The starting design, an 82-residue minibinder, laid two helices against its target, a lysozyme from Pseudomonadota.

Target sequence: MKNLGRWIGGGAIGGACGIALSISIGVVKHYEGTELESYPDPVGIPTICTGHTGPTVKLHQTKTPEECEALLAGDLGKAFDAIDRDVSPEINATMPPARRAALASFVFNVGEGKFARSTLLRELNAGNVRAACDQLSRWVYAGGRRLAGLVKRRATERELCLAGLEQ

Starting design: QRRSLSEDFRPIIIYFIHYKSKQILKQLEALKAEAKSGSSSSTRKRIRSRFFEIKRSIKEAIEHAKELLRRAEKIERREREQ

The predicted pose of the binder on its target:
Amino acid sequence: MKNLGRWIGGGAIGGACGIALSISIGVVKHYEGTELESYPDPVGIPTICTGHTGPTVKLHQTKTPEECEALLAGDLGKAFDAIDRDVSPEINATMPPARRAALASFVFNVGEGKFARSTLLRELNAGNVRAACDQLSRWVYAGGRRLAGLVKRRATERELCLAGLEQ
Amino acid sequence: QRRSLSEDFRPIIIYFIHYKSKQILKQLEALKAEAKSGSSSSTRKRIRSRFFEIKRSIKEAIEHAKELLRRAEKIERREREQ
């Protein structure tokens, strides 16, 4: 599944998919950081690298930066799959790599479910691309509090989302 | 305390270049291994096709890195003017 997602992403969409993945890797590593040693998250789930979980993650594991990067690429592949599924074929076909990467970083952070139900997605599928990109600025709360880190991350994602638009 | 938007963009561009460069190197290493293992006519065609794709991938990566840099410069100018 991970290897198939990586190859299909690079091969099926060509260089544009590879560029989008590479940009999203940069965004997510910058804002989320990477932990080479596994740890329990607040509810006790074994977690490693860039928020990676799953049945193969156990406490007292260590991974290399290269292994963590491969796991992140696979997890971002799931975000790209959600975009491919939920965004209309017309919008998908003309989406520049920077916008696709911004959306993947967003989906990675908030989850497929919230993306699917978002006003952002509705605006995007209606062809209102700038309005969709502006919706990122609203996703700055956690636990009812506005977080400066989310404000900065959304601003970066918005700038990438606006790629190719004249304003 | 808080980084400006342009200061966040620079590390992201560096991560992009680093990751893309590593992917290109992996493709070249795989191509080298295939060239060592066979010399059939179909193998040579596959090698030429994959080499062309790698060259295109390098060109695309450079173009997108330049575009990200231009956008970072534009953001920096906006911040200076505010």
């Amino acid at each position: 599944m991970k290897n198939l997602g990586r190859w299909i992403g690079g091969g099926a969409i060509g260089g544009a998919c590879g560029i989008a993945l590479s940009i999203s890797i940069g965004v997510v590593k910058h804002y989320e950081g990477t932990e080479l040693e596994s740890y329990p998250d607040p509810v006790g789930i074994p977690t490693i690298c860039t928020g990676h979980t799953g049945p193969t993650v156990k406490l007292h594991q260590t991974k290399t930066p290269e292994e963590c990067e491969a796991l992140l690429a696979g997890d971002l592949g799931k975000a790209f799959d959600a975009i491919d599924r939920d965004v209309s074929p017309e919008i998908n076909a003309t989406m520049p790599p920077a916008r696709r990467a911004a959306l993947a970083s967003f989906v990675f952070n908030v989850g497929e479910g919230k993306f699917a139900r978002s006003t952002l997605l509705r605006e995007l599928n209606a062809g209102n691309v700038r309005a969709a990109c502006d919706q990122l600025s609203r996703w700055v709360y956690a636990g009812g509090r506005r977080l400066a880190g989310l404000v900065k991350r959304r601003a970066t994602e918005r700038e990438l989302c606006l790629a190719g638009l004249e304003q | 305390q808080r980084r400006s938007l342009s200061e966040d963009f620079r590390p992201i561009i560096i991560y992009f270049i680093h990751y893309k460069s590593k992917q290109i190197l992996k493709q070249l290493e795989a191509l080298k291994a295939e060239a060592k293992s066979g010399s059939s006519s179909s193998t040579r065609k596959r090698i030429r096709s994959r080499f062309f794709e790698i060259k295109r991938s390098i060109k695309e990566a450079i173009e997108h890195a330049k575009e990200l840099l231009r956008r970072a410069e534009k953001i920096e100018r906006r911040e200076r003017e505010q």

The binder's first helix ran along the target helix bearing S22, G26 and H30, with L5 and F9 reaching across to the target's T156 and E159. Its second helix touched the target's I19 and I23 and formed salt bridges to E159.

All structures and binding changes here were predicted, not measured. Each candidate was built from and compared with the incumbent, the best design so far, and its changes were kept only if it took over.

## Candidate 1: D8S, H64Y, I75Y

The binder's D8 hydrogen-bonded to the target's H30 and Y31, while H64 rested on target I19 and P97, and I75 on E159. Predicted affinity, relative to the incumbent, was far lower.

Both tyrosines kept the old contacts, but the shorter S8 lost the target's H30, a plausible source of the drop.

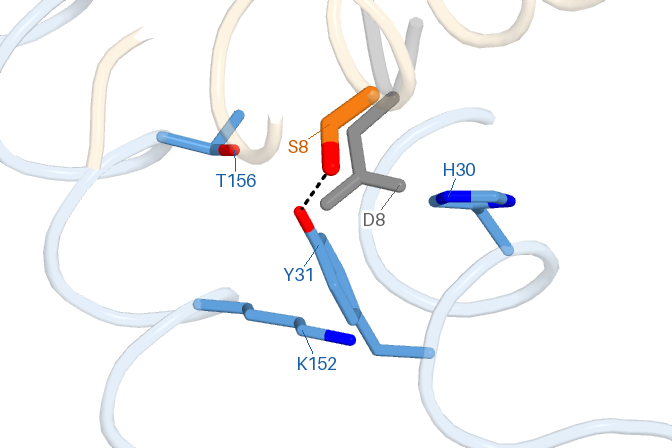
D8S near the target's H30, Y31, K152 and T156, with the old side chain gray, the new one orange and target residues blue. Dashes in these pictures mark polar contacts in a single prediction; the text follows the consensus of the predictions, so the two can differ.

## Candidate 2: R2Y, F9K

R2 only grazed the target's A148, whereas F9 lay against T156, E159 and L160. This variant's affinity was estimated to be far below the incumbent's.

No reliable pose emerged. Putting a charge beside the target's greasy L160 seems the likelier culprit.

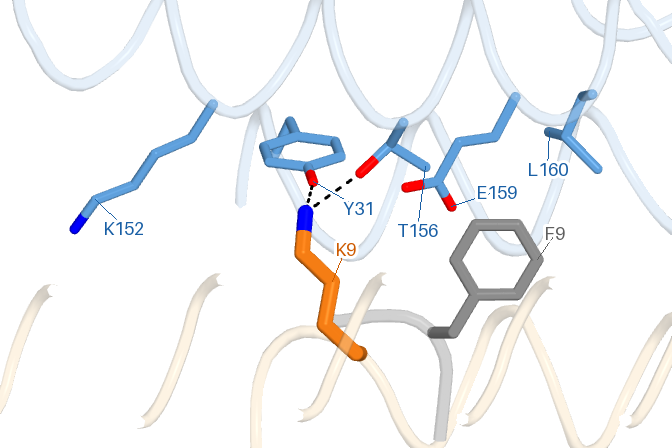
F9K with the target's T156, E159 and L160.

## Candidate 3: R3W, D8R, I12T

R3 made a backbone hydrogen bond to the target's K152, D8 held H30 and Y31, and I12 covered G26, V27 and H30. This binder was predicted to bind far more weakly than the incumbent.

Its placement was uncertain. Reversing the charge at position 8 or making position 12 smaller and more polar could each have unsettled it.

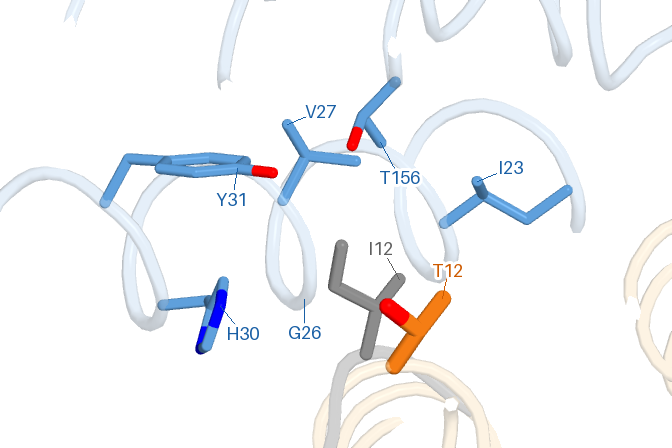
I12T, overlaid on the earlier pose, with the target's G26, V27 and H30.

## Candidate 4: L5A, R71N, I75K

L5 sat on the target's A155, T156 and E159. That glutamate also formed a salt bridge with the binder's R71 and touched I75. Modelled affinity came out lower than the incumbent's.

A5 and N71 hardly reached the target. K75 made its own salt bridge to E159, apparently too little to offset the lost contacts.

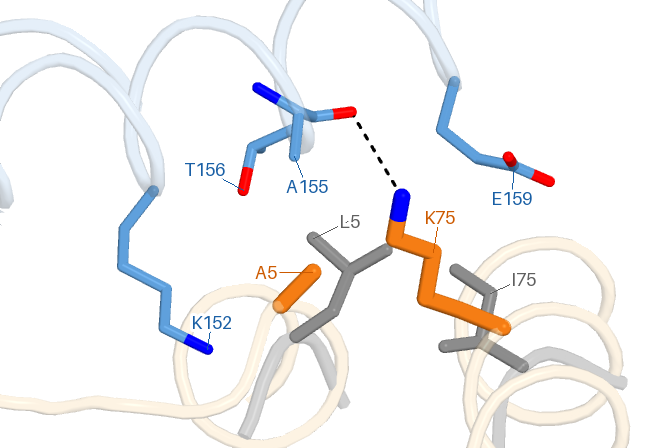
L5A and I75K beside the target's A155, T156 and E159.

## Candidate 5: F9Y, Y19E

F9 touched the target's T156, E159 and L160, and Y19 spread over L21, S22, I25 and E69. The estimated affinity fell far short of the incumbent's.

Y9 lost the target's T156. E19 gave up the ring's broad packing and brought a negative charge close to the target's E69, so repulsion probably contributed.

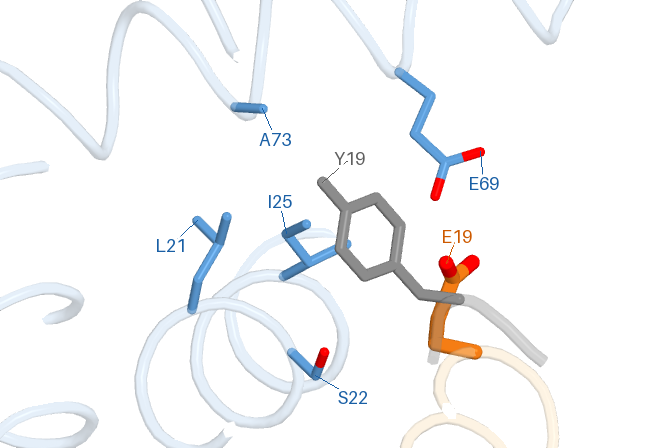
Y19E among the target's L21, S22, I25 and E69.

## Candidate 6: L5I, F9L, I75R

L5, F9 and I75 all bordered the target's E159, with L5 and F9 also on T156. This candidate was expected to bind more weakly than the incumbent.

R75 gained a salt bridge to the target's E159, but I5 lost T156, L9 lost E159, and R3's backbone bond to K152 disappeared. Again, added charge pairing seemed unable to make up for poorer packing.

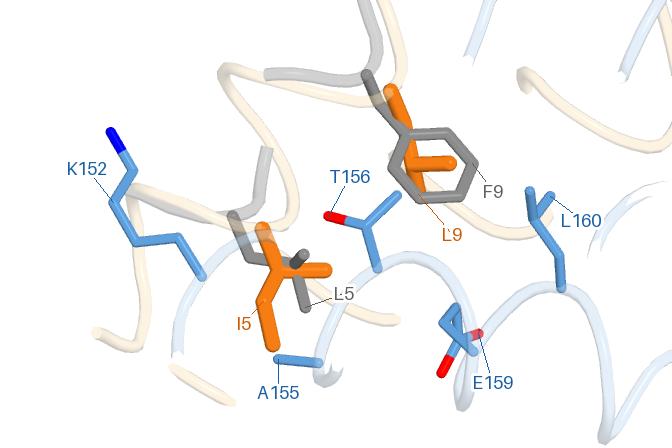
L5I and F9L near the target's A155, T156, E159 and L160.

## Candidate 7: I12D, Y15M, E60Q

I12 and Y15 shared the target's G26 and H30, while E60 brushed G15 and I19. Against the incumbent, computed affinity was much lower.

The binder had no dependable pose. D12 is the main suspect, since a carboxylate is costly to bury against the target's G26 and V27.

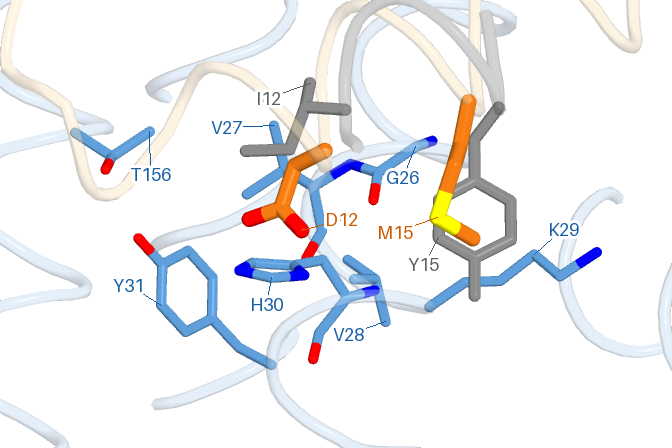
I12D and Y15M, superimposed on the earlier pose, by the target's G26, V27, K29 and H30.

## Candidate 8: L68K, R71A

L68 leaned on the target's I23, and R71 paired with E159. The variant's affinity was estimated to lie well below the incumbent's.

No convincing complex formed. Lysine likely suited the target's hydrophobic I23 poorly, and alanine offered little in place of arginine.

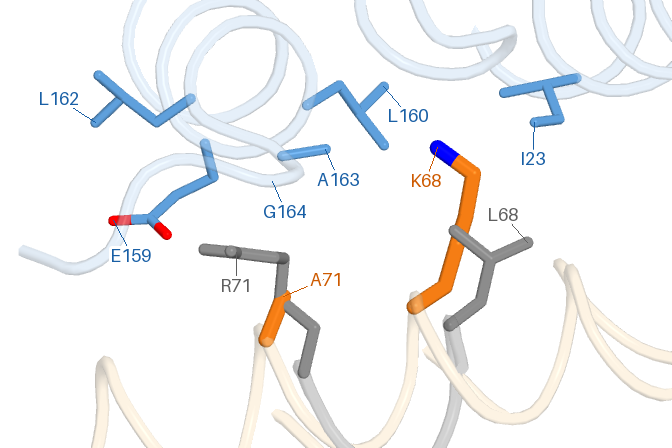
L68K and R71A, laid over the earlier pose, with the target's I23, E159 and L160.

## Candidate 9: F9M, R71L

F9 packed against the target's T156, E159 and L160, and R71 bridged to E159. This binder was predicted to bind more strongly than the incumbent, and replaced it.

M9 only skimmed the target's T156 and L160, while L71 settled onto L160. Hydrophobic cover there may be worth more than the salt bridge, especially with the binder's R78 available to pair with E159. Neither change was tried alone, so the credit belongs to the pair.

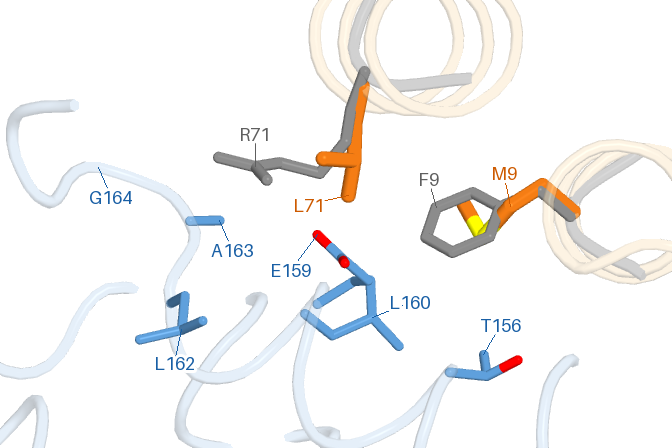
F9M and R71L around the target's T156, E159 and L160.

## Candidate 10: Q27K, L71P

In the new incumbent, Q27 touched the target's I13 and L71 touched L160. Predicted affinity was far lower by comparison.

K27 scarcely met the target's I13, and P71 made no lasting contact. Proline probably both removed the leucine's packing and strained the second helix.

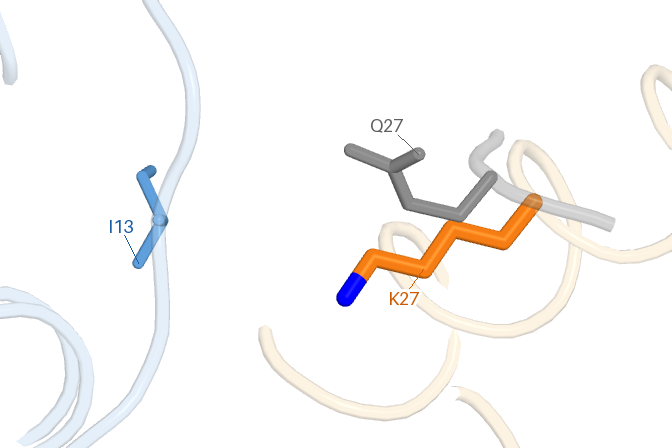
Q27K next to the target's I13.

## Candidate 11: M9L, L71E

M9 lightly touched the target's T156 and L160, and L71 rested on L160. Affinity was estimated to be far below the incumbent's.

L9 packed against the target's L160, but E71 left it and sat near the target's E166. Exchanging a hydrophobic contact for like-charge repulsion likely hurt.

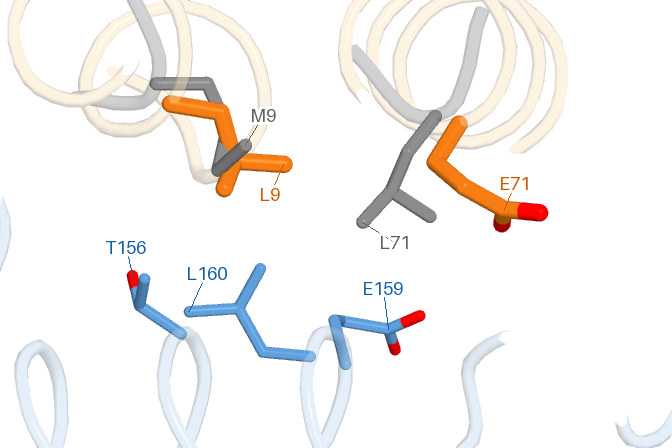
M9L and L71E with the target's T156, E159 and L160.

## Candidate 12: E60K, L68I, R78W

E60 hydrogen-bonded to the backbone of the target's G15, L68 met I23, and R78 paired with E159. This design was modelled as binding far more weakly than the incumbent.

Its pose was unresolved, so the cause is unclear, though tryptophan could not have kept R78's salt bridge.

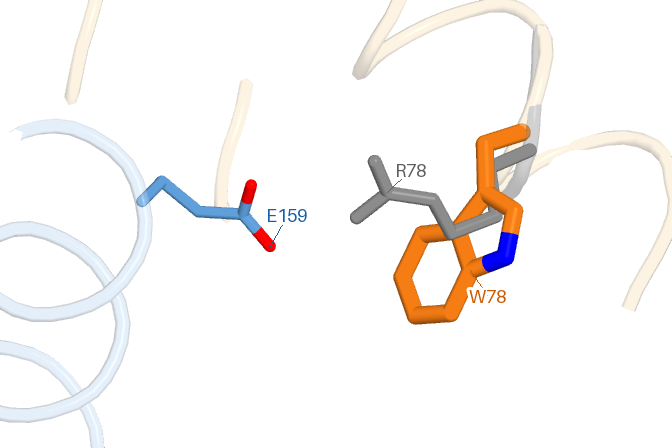
R78W, placed on the earlier pose, beside the target's E159.

## Candidate 13: F16N, K22H

F16 lay on the target's I19, S22 and I23, and K22 formed a salt bridge with E69. Expected affinity was lower than the incumbent's.

N16 hydrogen-bonded to the target's S22 and still touched I23, but lost I19. H22 held E69 by a hydrogen bond instead. These polar contacts apparently did not repay the loss of a ring and a charge pair.

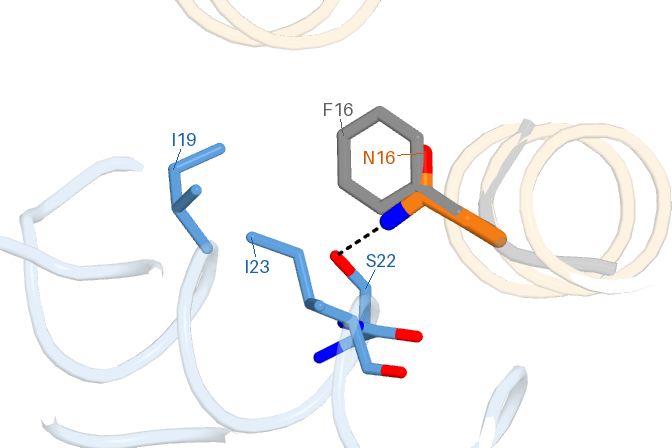
F16N against the target's I19, S22 and I23.

## Candidate 14: D8L, L68D, L71V

In this incumbent, D8 paired with the target's K152 as well as bonding to H30 and Y31. L68 and L71 covered the target's I23 and L160. The variant's estimated affinity was far lower.

It could not be placed reliably. The changes plausibly inverted what the surface needs, offering grease to a polar site and charge to a greasy one.

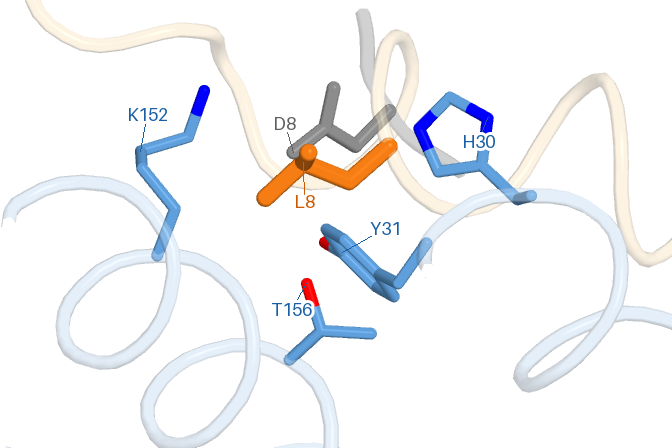
D8L, overlaid on the earlier pose, with the target's H30, Y31 and K152.

## Candidate 15: D8A, I12R, Q23K

D8 engaged the target's H30, Y31 and K152, I12 sat over G26, V27 and H30, and Q23 grazed E69. This binder was predicted to bind much more weakly than the incumbent.

No trustworthy pose was found. Alanine could not supply D8's polar bonds, and arginine was probably too long and charged for I12's spot.

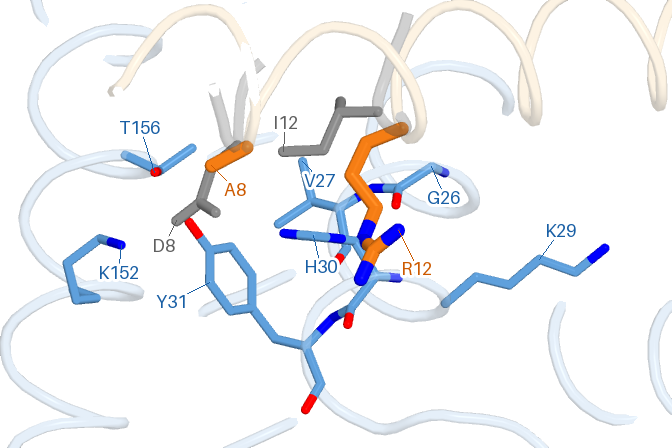
D8A and I12R, superimposed on the earlier pose, near the target's G26, V27, H30, Y31 and K152.

## Candidate 16: P11E, Y15L, K20A

P11 touched the target's H30, Y15 lay across G26, K29 and H30, and K20 met S22. Predicted affinity was higher than the incumbent's, and all three changes were kept.

E11 and L15 preserved the old contacts, while A20 only brushed the target's I13 and S22. Elsewhere, M9 closed onto target L160, Q23 onto I13 and L71 onto E159. Removing proline may have steadied the first helix, and smaller side chains may have let it sit closer, but no single change can be credited.

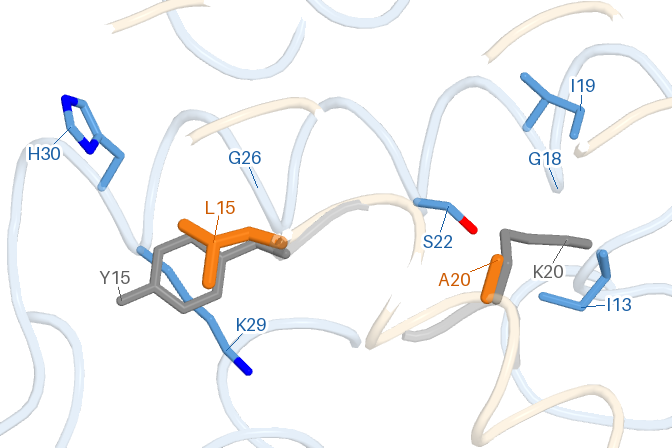
Y15L and K20A with the target's I13, S22, G26, K29 and H30.

## The final design

Candidate 16 was the best overall, carrying F9M, P11E, Y15L, K20A and R71L. It had a confidently modelled interface and higher predicted affinity than the start.

Final design: QRRSLSEDMREIIILFIHYASKQILKQLEALKAEAKSGSSSSTRKRIRSRFFEIKRSIKEAIEHAKELLRLAEKIERREREQ

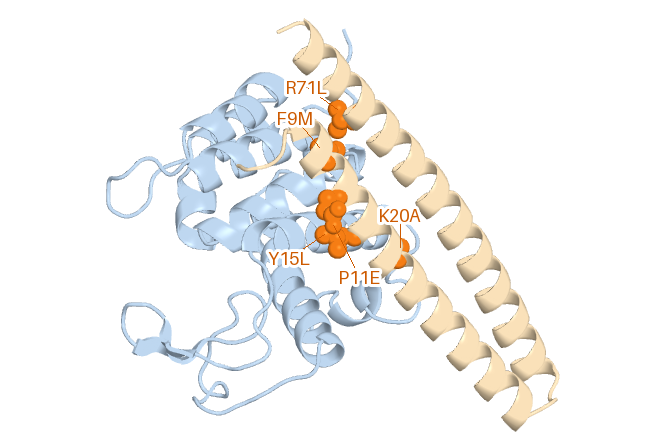
The final complex, with the target pale blue, the binder pale orange and the changed side chains as orange spheres.

## What this target wants

Because changes always came in groups, lessons about single positions are inferences. The predictions favor a hydrophobic core on the binder: I12 and L15 over the target's G26, aromatic F16 and Y19 around S22, L68 on I23, L5 on A155 and T156, and M9 with L71 on L160.

Around that core, they favor matched polar partners: the binder's D8 for the target's H30, Y31 and K152, E60 for the G15 backbone, K22 for E69, and R78 for E159.

They argue against replacing D8, putting polar or charged residues at binder positions 12, 16 and 68, placing acids near the target's E69 or E166, and introducing proline at binder position 71. Extra salt bridges from position 75 never came with a predicted gain, whereas both improved designs had closer hydrophobic cover on the target's L160.